# An antibody Fv against a bacterial ABM domain-containing protein

The starting design was an antibody Fv that sat across a helical stretch and a neighbouring strand of a bacterial ABM domain-containing protein. All structures and binding outcomes here were computed predictions, not assay measurements.

Target sequence: MERIVIVAYKPFKGKENQLMELSTSHWKTLHDLGLVSDRRPILMQAKDKTVIEVFGWKSKQAMEEAHSNPTMNKMWSAYAEVCQYIPIGSVEEANALFSEFNPLEI

Starting design: VH: QVQLVQSGAEVKKPGSSVKVSCKASGYTFTKYYMHWVRQAPGQGLEWIGVINPGIDFSAYNQKFKGRATITADKSTSTAYMELSSLRSEDTAVYYCARAPYMGQYGPNDIAVWGQGTLVTVSS VL: QIQLTQSPSSLSASVGDRVTITCSASSSVELLYWYQQKPGKAPKAWIYKASNLVSGVPSRFSGSGSGTDYTLTISSLQPEDFATYYCQQRNIFRWTFGGGTKVEIK

Numbering runs sequentially along each chain. In heavy-chain CDR-H2, N52 hydrogen-bonded to target N73, while I55 and F57 covered target P70, N73, K74 and S77. Heavy-chain Y101 and M102 met target H67.

In light-chain CDR-L3, N91 hydrogen-bonded to the target strand, I92 and F93 lay against the helix around target W76, and R94 formed a salt bridge with target E81. Each step was compared with the template, meaning the best design up to that point.

## Step 1: light-chain F93W

Next to the template, the light-chain F93W variant was predicted to bind worse. Phenylalanine had rested against target N73, W76 and S77, whereas tryptophan met S77 and A80. Heavy-chain F57 also lost target K74. The larger ring probably fitted this helix face less well, and the swap was dropped.

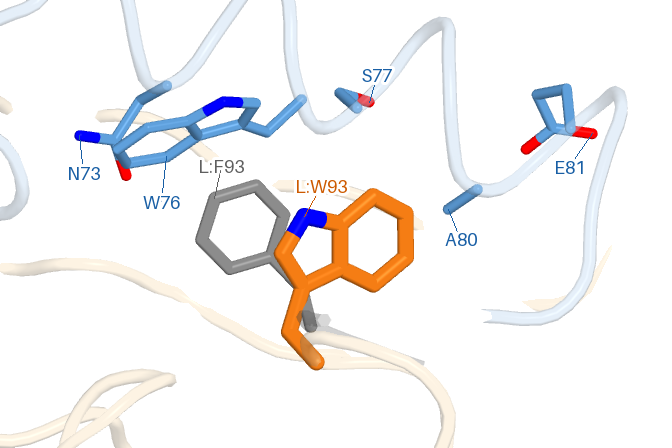
Light-chain F93W near target N73, W76, S77 and A80, with the old side chain gray, the new one orange and target residues blue. Here and below, any dashes link polar atoms that lie close in one sampled model; some don't hold up in repeat predictions, and the text doesn't count them.

## Step 2: heavy-chain N52E

After heavy-chain N52E, the Fv was expected to bind far more loosely. Asparagine had hydrogen-bonded to target N73, and the variant could not be placed reliably. Glutamate is longer, charged and unable to donate a hydrogen bond, any of which may have spoiled that pairing. The template kept N52.

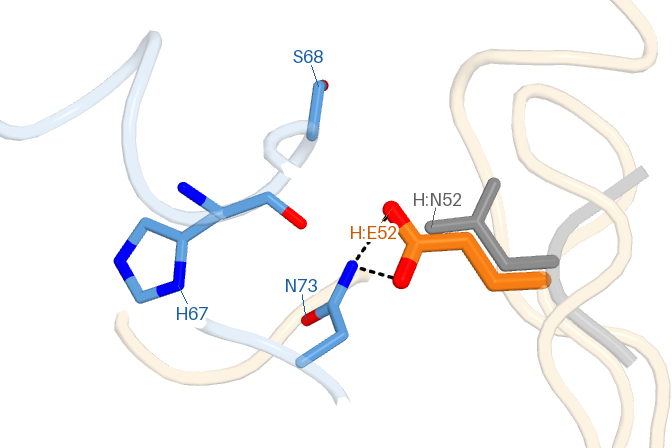
Heavy-chain N52E beside target H67, S68 and N73.

## Step 3: heavy-chain I55F and light-chain S28F

The Fv with heavy-chain I55F and light-chain S28F was a far weaker predicted hit than the template. The isoleucine had contacted target P70 and N73, while the CDR-L1 serine had touched target I86 and hydrogen-bonded to S90. No dependable complex emerged. Either ring might have crowded its site, but their effects could not be separated, and neither was kept.

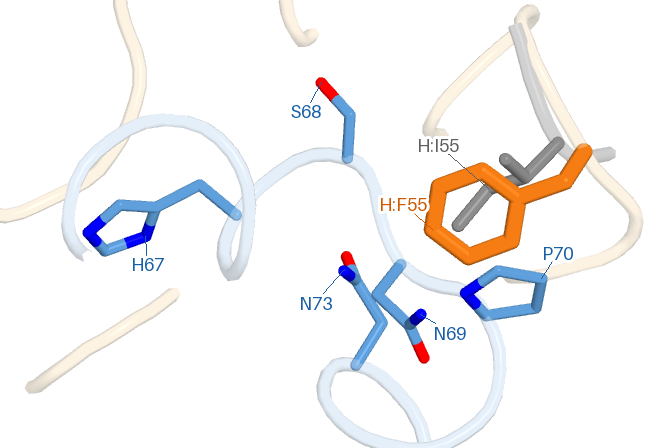
Heavy-chain I55F, laid onto the earlier design's pose, near target S68, N69, P70 and N73.

## Step 4: heavy-chain Y33N

Modelling suggested that heavy-chain Y33N greatly loosened binding. This CDR-H1 tyrosine had only grazed target H67 and N73, yet the variant had no trustworthy placement. Such light contacts did not explain the loss, though the ring may have supported neighbouring loops. Tyrosine stayed.

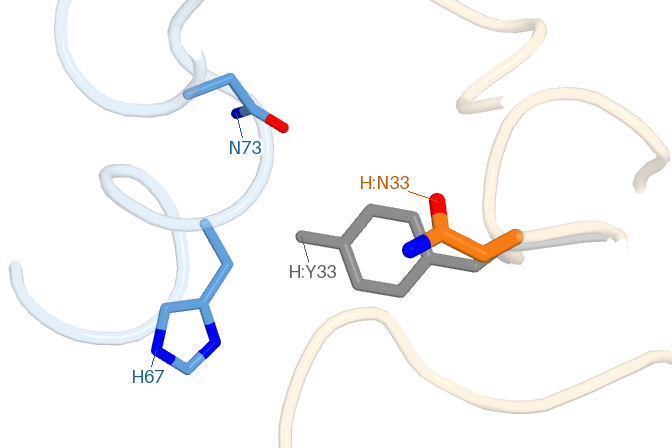
Heavy-chain Y33N beside target H67 and N73.

## Step 5: light-chain E30D and F93D

Under light-chain E30D and F93D, predicted binding was better. In CDR-L1, the shorter D30 still touched target P87. In CDR-L3, D93 gave up the ring's contacts with target N73 and W76 but stayed against S77 and hydrogen-bonded to it.

Light-chain R94 gained hydrogen bonds to the side chain and backbone of target S77, plus contact with A80, while heavy-chain F57 lost target N73. A small polar residue plausibly suited the serine hydroxyl and left room for the arginine, although neither swap was tested alone. Both entered the template.

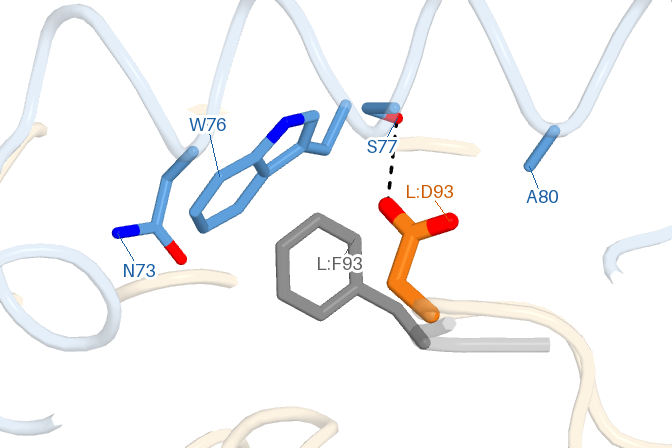
Light-chain F93D near target N73, W76, S77 and A80.

## Step 6: light-chain I92Y

Light-chain I92Y was computed to be strongly affinity-reducing. Isoleucine had nestled among target W76, Y79 and A80, and the variant found no convincing position. That hydrophobic patch probably lacked room for a long ring with a polar tip. I92 was retained.

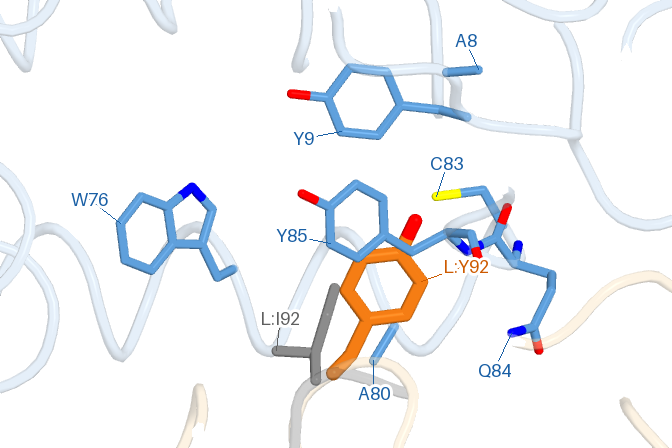
Light-chain I92Y, laid onto the earlier design's pose, near target W76, A80, C83 and Y85.

## Step 7: light-chain N91D

Compared with the template, the light-chain N91D variant was predicted to bind far worse. Asparagine had hydrogen-bonded to the backbone of target C83 and Y85 and leaned on Q84. The variant's placement was uncertain. Aspartate has nearly the same shape but replaces a hydrogen-bond donor with a charged oxygen, probably a poor partner for a backbone carbonyl. The swap was discarded.

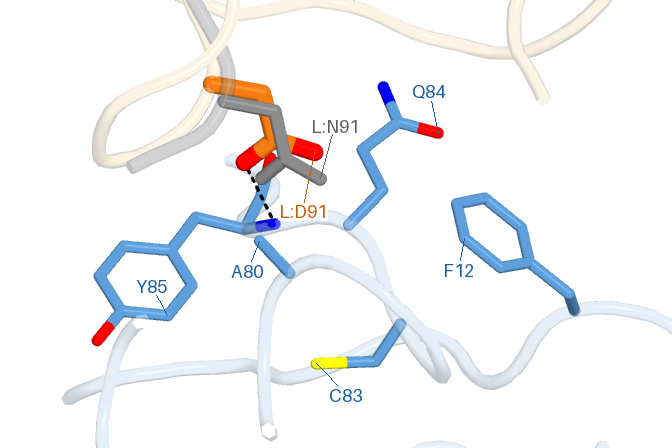
Light-chain N91D beside target C83, Q84 and Y85.

## Step 8: heavy-chain F57Y

After heavy-chain F57Y, the Fv was expected to bind more loosely. Both rings lay against target K74 and S77, and light-chain R94 gained packing against target E81. The contacts did not explain the decline, though the added hydroxyl found no hydrogen-bond partner on the target. Phenylalanine stayed.

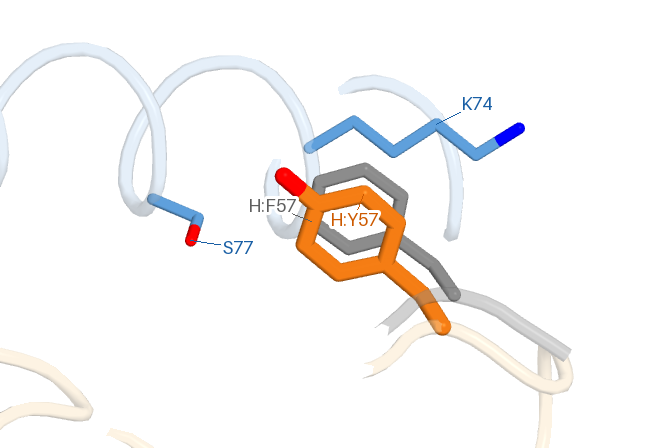
Heavy-chain F57Y beside target K74 and S77.

## Step 9: light-chain N91Q

The Fv with light-chain N91Q was a much weaker predicted hit than the template. It yielded no reliable complex, even though glutamine preserves the amide. The extra methylene probably put that group out of register with the backbone of target C83 and Y85. The template was unchanged.

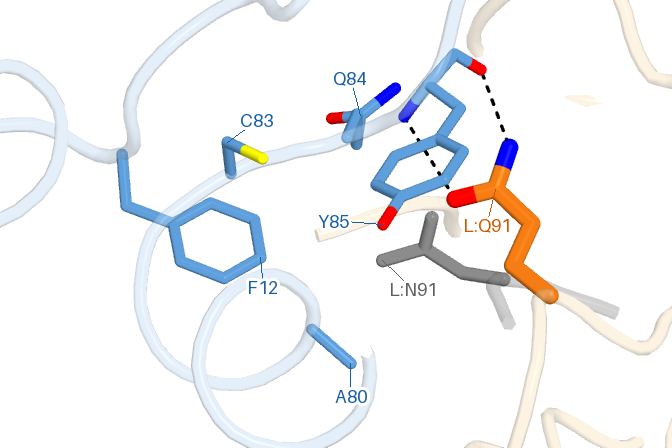
Light-chain N91Q beside target C83, Q84 and Y85.

## Step 10: heavy-chain Y33T and light-chain D93Y

Modelling suggested that heavy-chain Y33T with light-chain D93Y sharply loosened binding. In the template, Y33 hydrogen-bonded to target N73, and D93 to target S77. The variant could not be positioned with confidence. Losing the heavy-chain ring echoed step 4, and adding light-chain bulk echoed step 1, so either may have contributed. Both swaps were dropped.

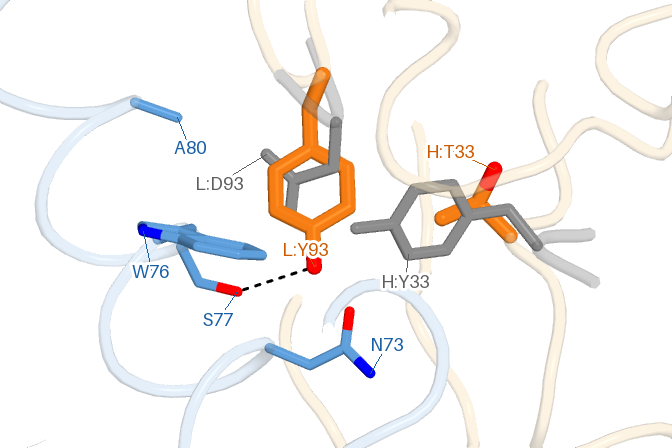
Light-chain D93Y and heavy-chain Y33T with target N73, W76, S77 and A80.

## Step 11: light-chain N91L

Under light-chain N91L, predicted binding was far worse, and no settled arrangement emerged. Leucine is close to asparagine in size, but its side chain cannot hydrogen-bond to the backbone of target C83 and Y85. Filling the space was apparently not enough, and N91 remained.

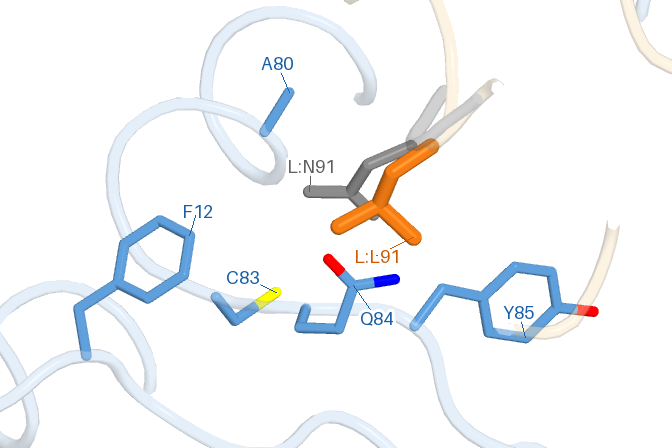
Light-chain N91L, laid onto the earlier design's pose, near target C83, Q84 and Y85.

## Step 12: light-chain S27H

Light-chain S27H was computed to be roughly affinity-neutral. The CDR-L1 serine had just brushed target K10, and histidine made fuller contact. Touching a flexible lysine at the edge of the interface probably offered little, and the swap was not adopted.

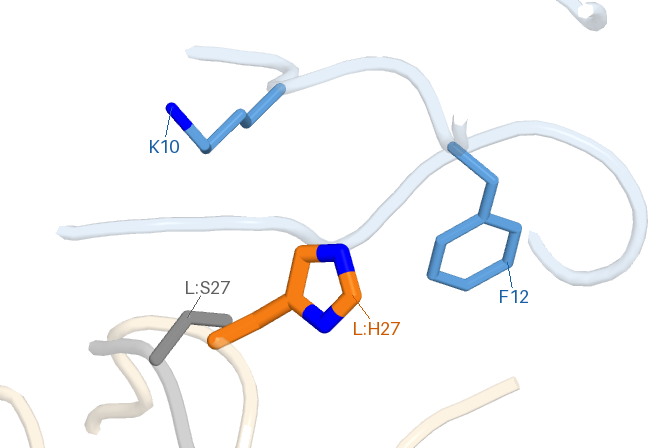
Light-chain S27H beside target K10 and F12.

## Step 13: heavy-chain M102F

Next to the template, the heavy-chain M102F variant was predicted to bind better. This CDR-H3 position kept its backbone hydrogen bond to target H67. Methionine had touched target Y85, whereas phenylalanine settled against H67 and W76. A rigid ring plausibly suited these aromatic neighbours, outweighing the lost hydrogen bond between heavy-chain Y33 and target N73. The swap joined the template.

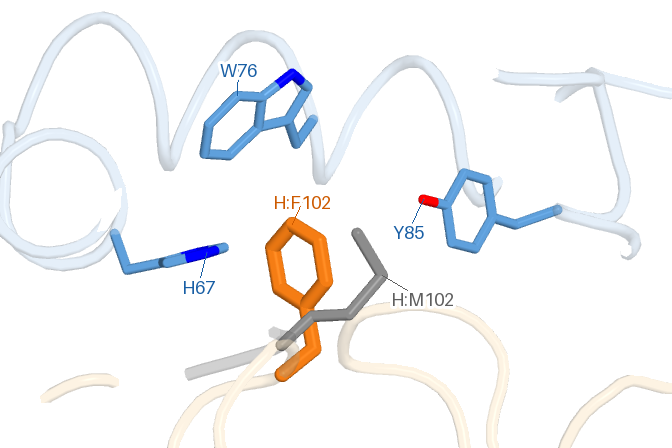
Heavy-chain M102F among target H67, W76 and Y85.

## Step 14: light-chain N91L

After light-chain N91L, now on the template carrying heavy-chain F102, the Fv was again expected to bind far more loosely. As before, it had no credible placement. The new aromatic packing apparently could not replace asparagine's bonds to the backbone of target C83 and Y85. The swap was dropped.

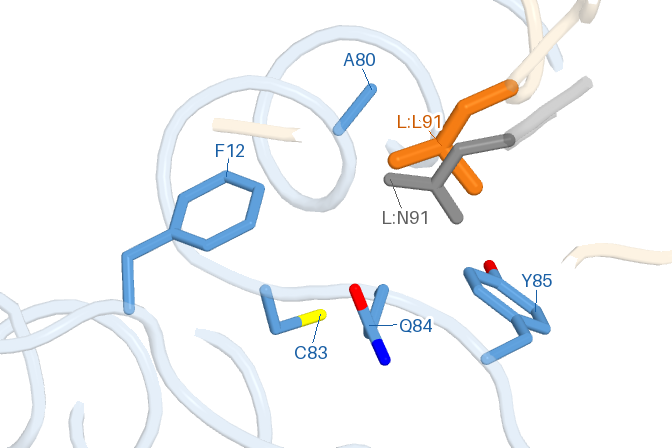
Light-chain N91L near target F12, C83, Q84 and Y85.

## Step 15: heavy-chain I55V

The Fv with heavy-chain I55V was a stronger predicted hit than the template. Although smaller, valine kept target P70 and N73 and also reached S68 and N69. Heavy-chain N52 gained packing against target N73, and heavy-chain F102 against target Y85. Trimming the side chain may have let CDR-H2 sit closer, consistent with the poor showing of the pair containing I55F. The swap was kept.

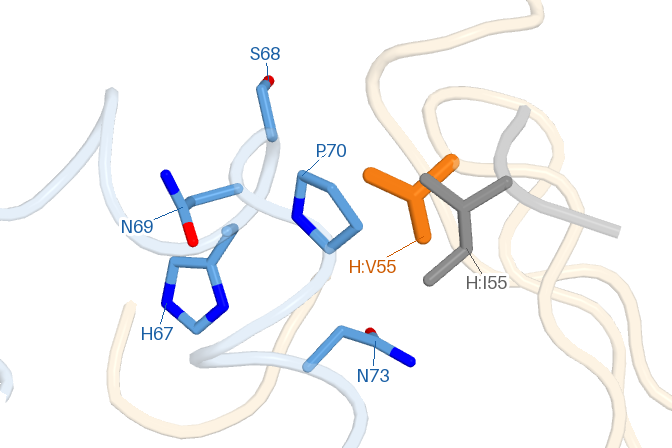
Heavy-chain I55V near target S68, N69, P70 and N73.

## The resulting design

The best design combined light-chain E30D and F93D with heavy-chain M102F and I55V. Its predicted binding was far better than that of the starting design, and its interface was modelled with confidence.

Final design: VH: QVQLVQSGAEVKKPGSSVKVSCKASGYTFTKYYMHWVRQAPGQGLEWIGVINPGVDFSAYNQKFKGRATITADKSTSTAYMELSSLRSEDTAVYYCARAPYFGQYGPNDIAVWGQGTLVTVSS VL: QIQLTQSPSSLSASVGDRVTITCSASSSVDLLYWYQQKPGKAPKAWIYKASNLVSGVPSRFSGSGSGTDYTLTISSLQPEDFATYYCQQRNIDRWTFGGGTKVEIK

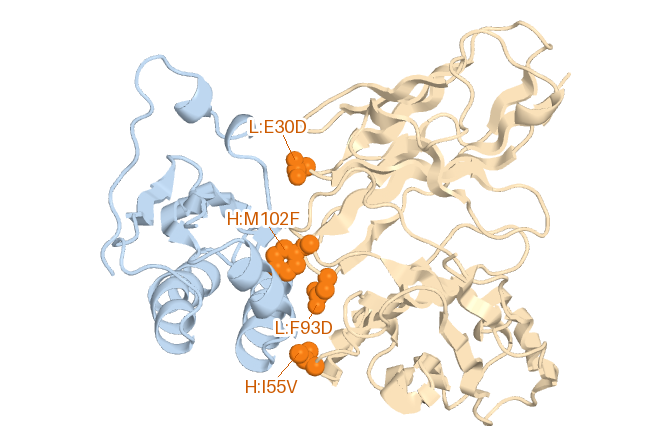
The whole final complex, with the target pale blue, the binder pale orange and side chains that differ from the start as orange spheres.

## What the predictions favored

On the light chain, the predictions favored asparagine at 91, pairing with the backbone of target C83 and Y85. Acidic, longer and nonpolar replacements all fared far worse. They also favored isoleucine over tyrosine at light-chain 92, against target W76, Y79 and A80. Light-chain 93 did best as a small polar aspartate facing target S77, though only tested alongside D30, with light-chain R94 bridging to target E81.

On the heavy chain, they favored asparagine at 52 for target N73, a compact valine at 55 near target P70, and phenylalanine at both 57 and 102. Heavy-chain Y33 appeared worth preserving despite its sparse contacts.

The predictions argued against glutamate at heavy-chain 52, a hydroxyl on the ring at heavy-chain 57, and large rings at light-chain 92 or 93. Rings at heavy-chain 55 and light-chain 28 were disfavored as a pair. A new aromatic ring improved predicted binding only at heavy-chain 102, where target H67, W76 and Y85 offered rings of their own.